Tuning a minibinder against the toxin RelE

The surface that the binder covered was a largely helical face of RelE, an addiction module toxin from Hyphomicrobiales. Phenylalanines and leucines formed a nonpolar strip, with glutamates toward one end and arginines toward the other. The 73-residue binder laid its first helix along this strip, with its second helix alongside.

Target sequence: MEIHVPKSLQRDGKKAGLTDEDYRTAIRKAERGLIDADLGGGLIKQRIPRDRLSGARGSRAIIFYKRGKLAIFLHLFAKSTKGNLTDSELAEFLEFGRNLDRLTDIELQALGERRGWRKIEL

Starting binder: MSLALRSLFEAGEMVVDAGDMFGSEEMAEHAGRFYVRQGRRHSLETLQRLAREAENPRIRRIVERAIEEVRRQ

Predicted structure:
Amino acid sequence: MEIHVPKSLQRDGKKAGLTDEDYRTAIRKAERGLIDADLGGGLIKQRIPRDRLSGARGSRAIIFYKRGKLAIFLHLFAKSTKGNLTDSELAEFLEFGRNLDRLTDIELQALGERRGWRKIEL
Amino acid sequence: MSLALRSLFEAGEMVVDAGDMFGSEEMAEHAGRFYVRQGRRHSLETLQRLAREAENPRIRRIVERAIEEVRRQ
Repeated sequence: MEIHVPKSLQRDGKKAGLTDEDYRTAIRKAERGLIDADLGGGLIKQRIPRDRLSGARGSRAIIFYKRGKLAIFLHLFAKSTKGNLTDSELAEFLEFGRNLDRLTDIELQALGERRGWRKIEL
Repeated sequence: MSLALRSLFEAGEMVVDAGDMFGSEEMAEHAGRFYVRQGRRHSLETLQRLAREAENPRIRRIVERAIEEVRRQ
């Protein structure tokens, strides 16, 4: 089970204080069937939990997710937002999810190499 | 530009690169249609910036075609 974080999300995640273990925790929950929202088209919306002393909310993300196979983080919501997409934004993400779903795992790995995705082992 | 739109443009580039790498005209066409929709919905200026900043010539070409398509209407 592999987790892929595109270059721009690596930067956004570091700004938000996210570590590799935070991404792992979010995906471990998904592997157990604990998914915040199933968007269809191979996409899920998931909270990335953080260490909490006061119940501070974690970040939310849009993820291309194939259970037991791989996850690709596509978008990180800012903490100051409700973590919602407009209808048109969702439709576009779903279209790209369908495109990614046509690729084999080998092709997705090659794409990640071309684009500099960070790979995190679960 | 919103963070979600930035993420969508990056997803479009993923699809362009995949089409190039694996010989998929269908993926290139899907990415092109996405760029046309964004030029019409939001800003042609955003597409123009993407074309200027693109390091990948294939991404630049597809975006430039989308700009021409938007301008025809």

All structures and binding outcomes here were computed, not measured in the lab. Each candidate was made from the current lead, initially the starting binder, and its changes were kept only if predicted binding improved.

The first candidate carried I62M, in the binder's fourth helix, where the isoleucine had no lasting contact with RelE. The model suggested that I62M left affinity lower than before. The methionine made no lasting contact either, and binder D20 lost its salt bridge to target R114. Any effect was presumably indirect.

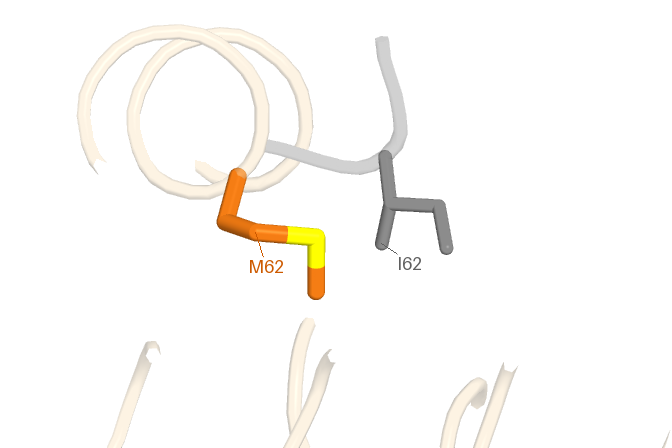
The I62M site, with the old binder laid onto the new pose, shows the old side chain in gray and the new in orange; target residues, blue in close-ups, are too distant to appear. In every panel, a dashed line is a polar contact in that particular model; the text follows the consensus of the predictions, so the two can differ.

I59Y changed another fourth-helix isoleucine, which only grazed target R115. Against the current lead, predicted binding was a tie. The tyrosine found no regular partner, suggesting that this position contributed little to the interface.

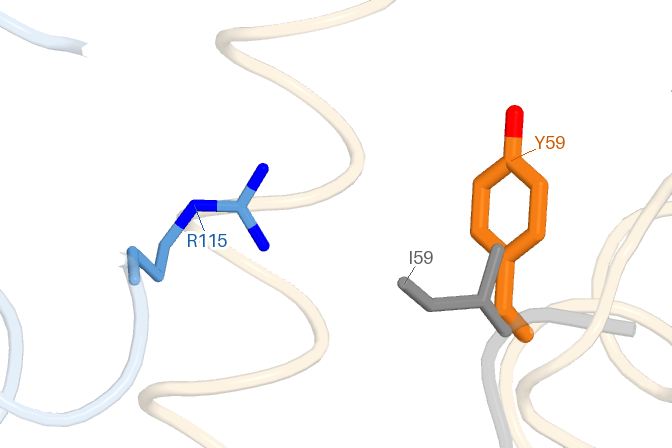
I59Y is shown with target R115.

L8V shortened a first-helix leucine that rested against target E89, E92, F93 and F96. With L8V built in, RelE was expected to find the binder a looser partner. Valine reached the same residues, but binder A4 lost contact with target E89. The shorter, beta-branched side chain probably filled the site less snugly.

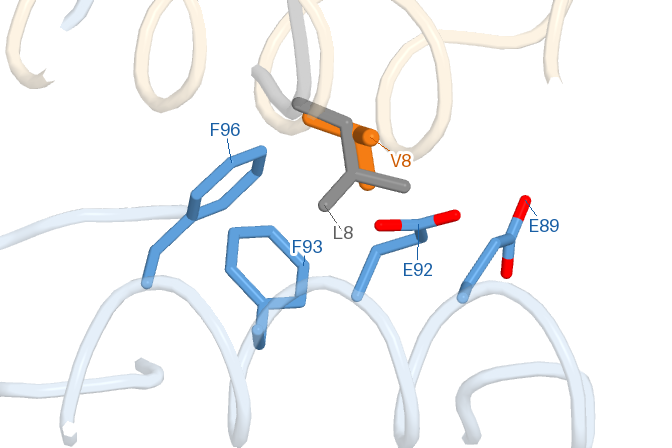
L8V is shown with target E89, E92, F93 and F96.

S7R and E10D came together in the first helix. Binder S7 had hydrogen-bonded to target H75 and touched F93, while binder E10 had hydrogen-bonded to target S8. With both swapped in, the design ended up a stronger predicted binder and became the current lead. R7 lay against target S8 and H75 and formed a salt bridge with D12, despite the target's like-charged R11 nearby. D10 kept the hydrogen bond, and binder L3 gained contact with target H75. The new charge pair was a plausible cause, though neither change was tested alone.

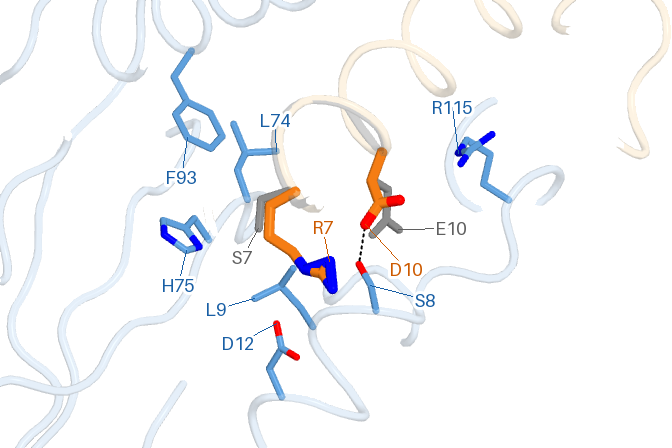
S7R and E10D are shown with target residues including S8, D12, H75 and F93.

The next candidate combined D10K, at the hydrogen bond to target S8, with R41L, at a third-helix salt bridge to target E92. Introducing them lowered the computed affinity. K10 only brushed target S8 and R115, L41 had no stable contact, and binder M14 came away from target L74. Giving up both polar interactions probably outweighed a new contact between binder R7 and target L9.

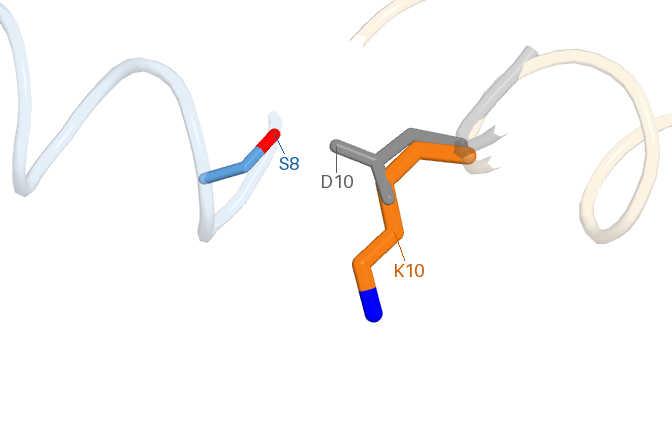
D10K is shown with target S8.

L3M and D17R altered the first helix, where L3 touched target H75 and D17 formed salt bridges with target R114 and R115. The model suggested that the pair left affinity far lower than before. The binder could not be placed reliably, so its new contacts were unknown. Repulsion between R17 and the target's arginines was a reasonable guess, but L3M could not be excluded.

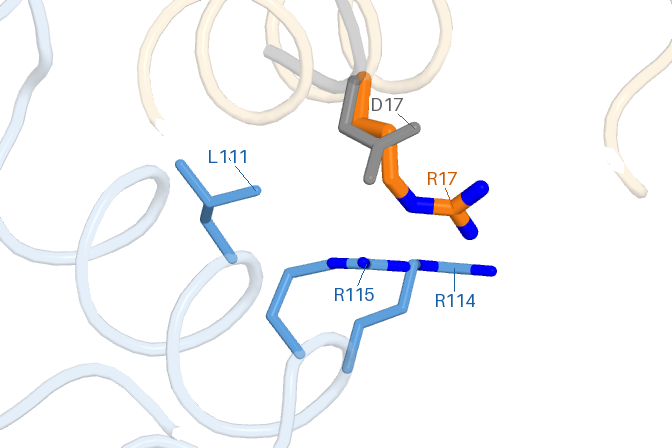
D17R is shown with target L111, R114 and R115.

F22S removed a ring at the end of the first helix that leaned on target L103 and E107. In modelled binding, it finished level with the current lead and was not kept. Serine scarcely reached E107, while binder A18 gained contact with target L103, and binder D17 with target R114. These neighbours may have made up for the ring.

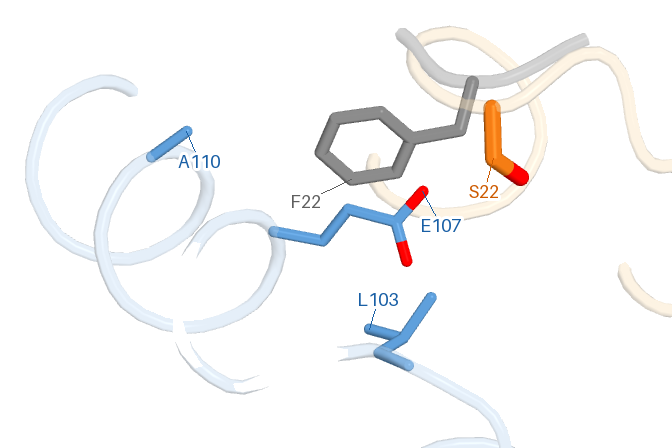
F22S is shown with target L103, E107 and A110.

L3K and L8M replaced the binder leucines lying on target H75 and on the patch around target F93 and F96, respectively. So engineered, the binder was predicted to be a looser partner for RelE. K3 stayed on H75 and hydrogen-bonded to the backbone of target L76, but M8 no longer reached F96. That lost packing may have cost more than the hydrogen bond returned.

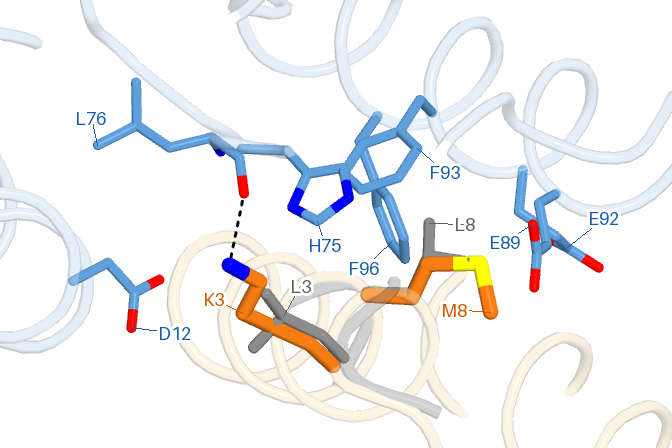
L3K and L8M are shown with target residues including H75, L76, F93 and F96.

D10E lengthened the side chain bonded to target S8, and M27D replaced a second-helix methionine nestled against target N99 and L103. Swapping them in gave a much weaker binder in the model. E10 kept its hydrogen bond. D27 bonded to target N99 and paired with R102, but left L103. Binder R7 also lost contact with target S8, and binder D20 its bridge to target R114. Stripping water from a carboxylate beside a nonpolar surface is costly, which may explain why the new polar contacts fell short.

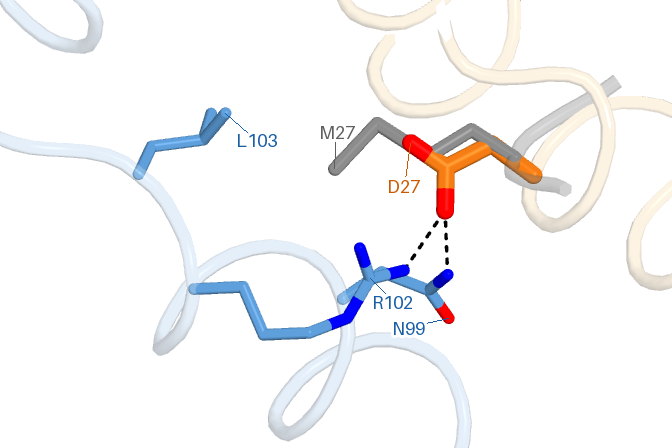
M27D is shown with target N99, R102 and L103.

F34N and R37K changed the second helix, where F34 covered target E92 and F96, and R37 formed a salt bridge with E92. Introducing both sharply lowered predicted affinity. N34 merely skimmed E92, and K37 paired with target E95 instead. A small amide probably could not replace the ring against F96, although the shifted salt bridge may also have mattered.

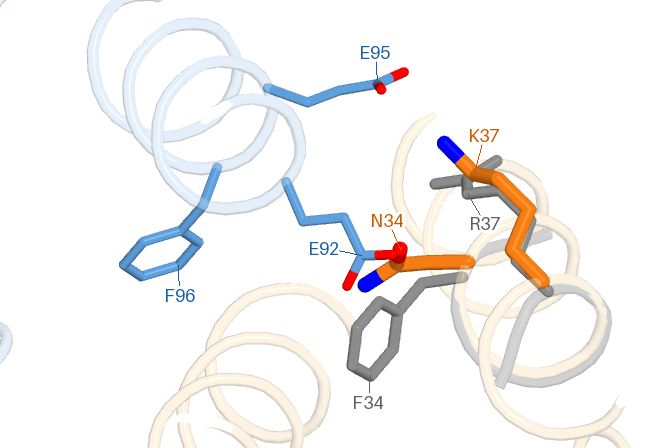
F34N and R37K are shown with target E92, E95 and F96.

A11V enlarged a first-helix alanine that touched target F96. The model suggested that A11V left affinity higher than before, and this candidate became the current lead. Valine kept F96 and also reached target L74, which binder M14 ceased to touch. Its extra methyl groups likely filled spare nonpolar space.

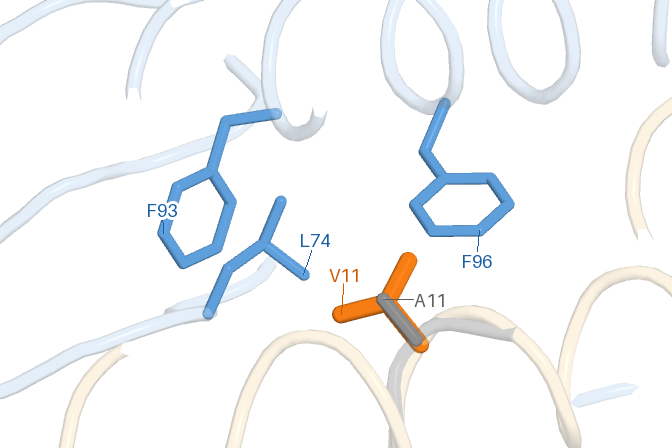
A11V is shown with target L74, F93 and F96.

L8Y and A18W put aromatic rings into the first helix, where L8 sat against the patch around target F93 and F96, and A18 against target L111. In predicted binding, the advantage went to the current lead by a wide margin. No trustworthy arrangement of the complex emerged. Crowding at either site was plausible, but there were no dependable contacts to confirm it.

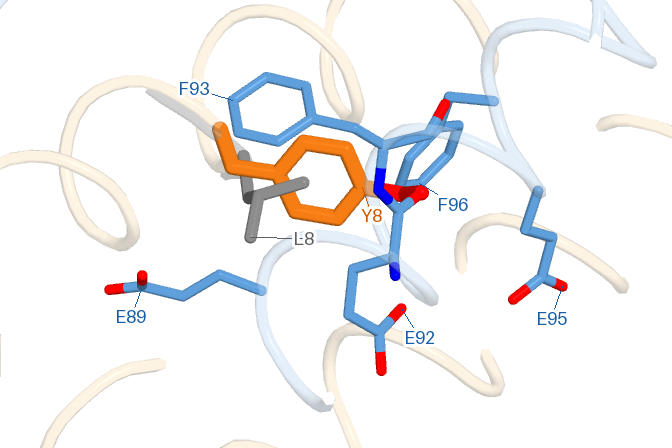
L8Y is shown with target E89, E92, F93, E95 and F96.

M21W and F22Y altered the end of the first helix. M21 had contacted target A110, L111 and R114, and F22 had contacted target L103 and E107. With these changes, RelE was expected to find the binder a looser partner. W21 retained only R114, while Y22 left L103 and hydrogen-bonded to the backbone of E107. Binder D20 lost its bridge to R114. The larger side chains apparently fitted this nonpolar patch less well.

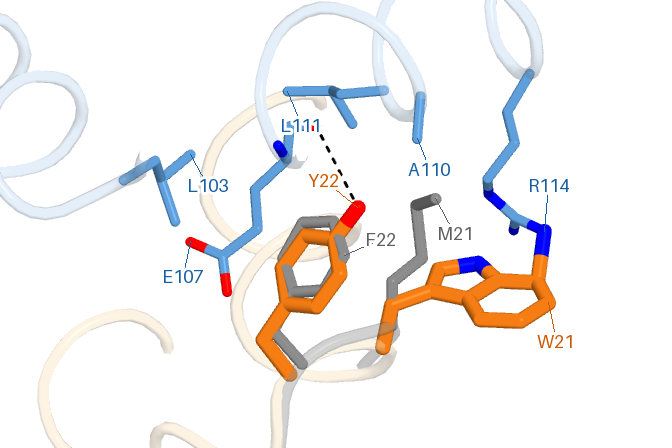
M21W and F22Y are shown with target L103, E107, A110, L111 and R114.

R7H replaced the binder arginine that touched target S8 and H75 and paired with D12. It came with Y35F, at a position without persistent target contact. With both swapped in, the design ended up a weaker predicted binder. H7 touched target L9 and hydrogen-bonded to D12 and H75, while F35 remained unengaged. Binder L3 gained target F77, and binder A4 lost H75. Trading a salt bridge for hydrogen bonds may have been the cost, though Y35F could have acted through the fold.

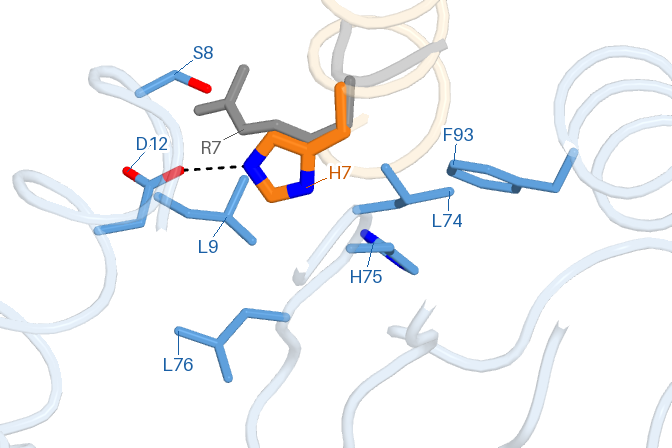
R7H is shown with target residues including S8, L9, D12 and H75.

M14D and F22R placed charges in the first helix, where M14 lay against target P6, R115 and W117, and F22 against target L103 and E107. Introducing them greatly lowered computed affinity. D14 paired with R115 and hydrogen-bonded to W117 but lost P6, and R22 only grazed target T104 and E107. Contacts near the start of the helix also rearranged. Since losing the F22 ring had been tolerated earlier, suspicion fell on partly burying D14, though arginine at position 22 was never tested alone.

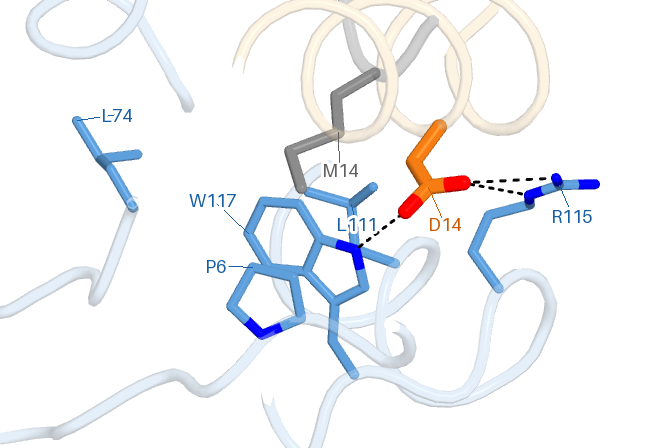
M14D is shown with target P6, L74, L111, R115 and W117.

L8H and F34R changed binder residues that both pressed against target E92 and F96, with L8 also reaching E89 and F93. The model suggested that they left affinity far lower than before. H8 turned up beside target S8, L9 and D12, on a different part of the surface, and R34 paired with target E95. The binder seemed to have shifted once these nonpolar anchors were gone.

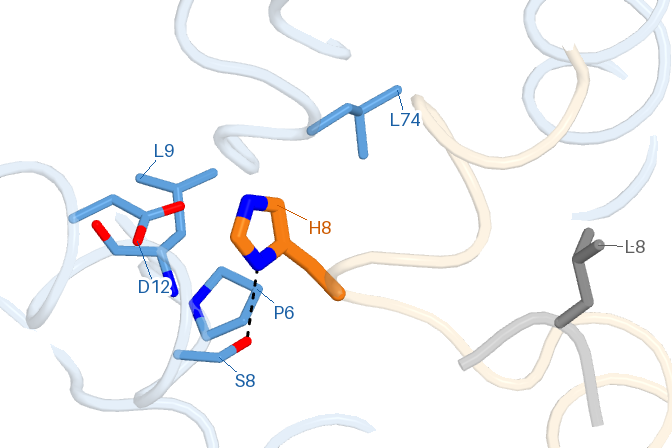
L8H is shown with target residues including S8, L9 and D12, with the old binder laid onto the new pose.

M1E changed the binder's first residue, which had no settled contact, and H30S replaced a second-helix histidine that touched and hydrogen-bonded to target N99. With both engineered in, RelE was predicted to find the binder a tighter partner, making it the current lead. E1 stayed free, while S30 hydrogen-bonded to target E95 as well as N99. Binder E26 settled against target R102, although binder Q38 and R41 lost their links to target E92. The smaller serine may have let the helix seat better, but an effect of E1 on charge or helix stability remained possible.

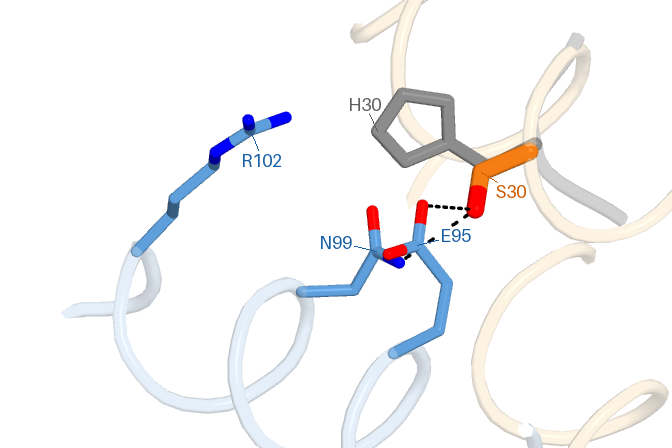
H30S is shown with target E95, N99 and R102.

F34L and R37N revisited the binder's ring on target E92 and F96 and its salt bridge to E92. Modelled binding heavily favored the current lead over this candidate. L34 touched target E95 and F96, and N37 hardly reached E92. Binder Q38 and R41 regained their links to E92, but these apparently could not stand in for the ring, the arginine or both.

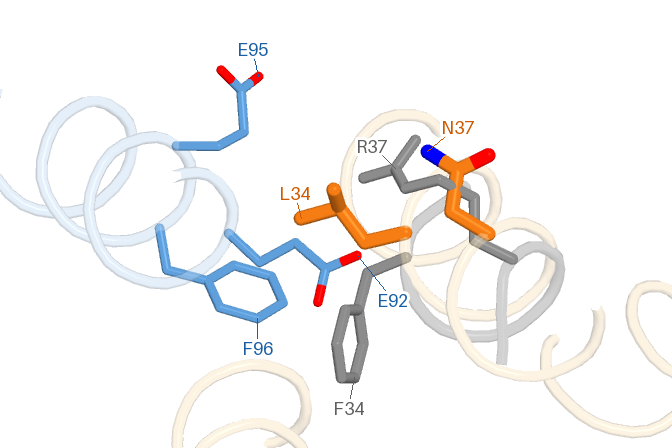
F34L and R37N are shown with target E92, E95 and F96.

The best design overall carried M1E, S7R, E10D, A11V and H30S. It was predicted to bind far better than the starting binder, with a confidently modelled interface.

Final binder: ESLALRRLFDVGEMVVDAGDMFGSEEMAESAGRFYVRQGRRHSLETLQRLAREAENPRIRRIVERAIEEVRRQ

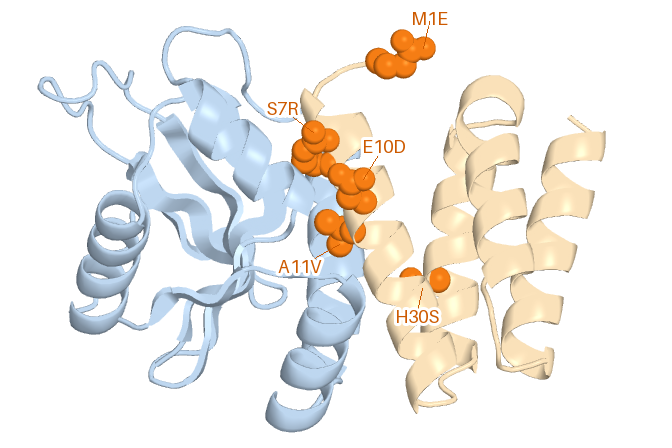
The final complex shows the target in pale blue and the binder in pale orange, with side chains that differ from the start as orange spheres.

Against this face of RelE, the predictions favored a closely fitted nonpolar centre. The clearest evidence came from single changes beside target F96, where leucine beat valine at binder position 8 and valine beat alanine at position 11. Paired changes gave less direct support for keeping binder F34 on target F96, a small A18 against target L111, and methionines at binder positions 14, 21 and 27. Candidates with charges or bulkier rings at these sites fared worse, even when they formed new polar bonds.

Around that centre, the predictions favored complementary charges: binder R7 with target D12, binder D17 with target R114 and R115, and binder R37 with target E92. They also favored designs with short hydrogen-bonding side chains, binder D10 at target S8 and binder S30 at target E95 and N99, and disfavored those with a positive charge at binder position 10 or 17. All of these polar preferences rested on paired changes. Binder positions 22 and 59 each tolerated a substitution, but the preferred designs kept the nonpolar centre snug and left polar contacts to its rim.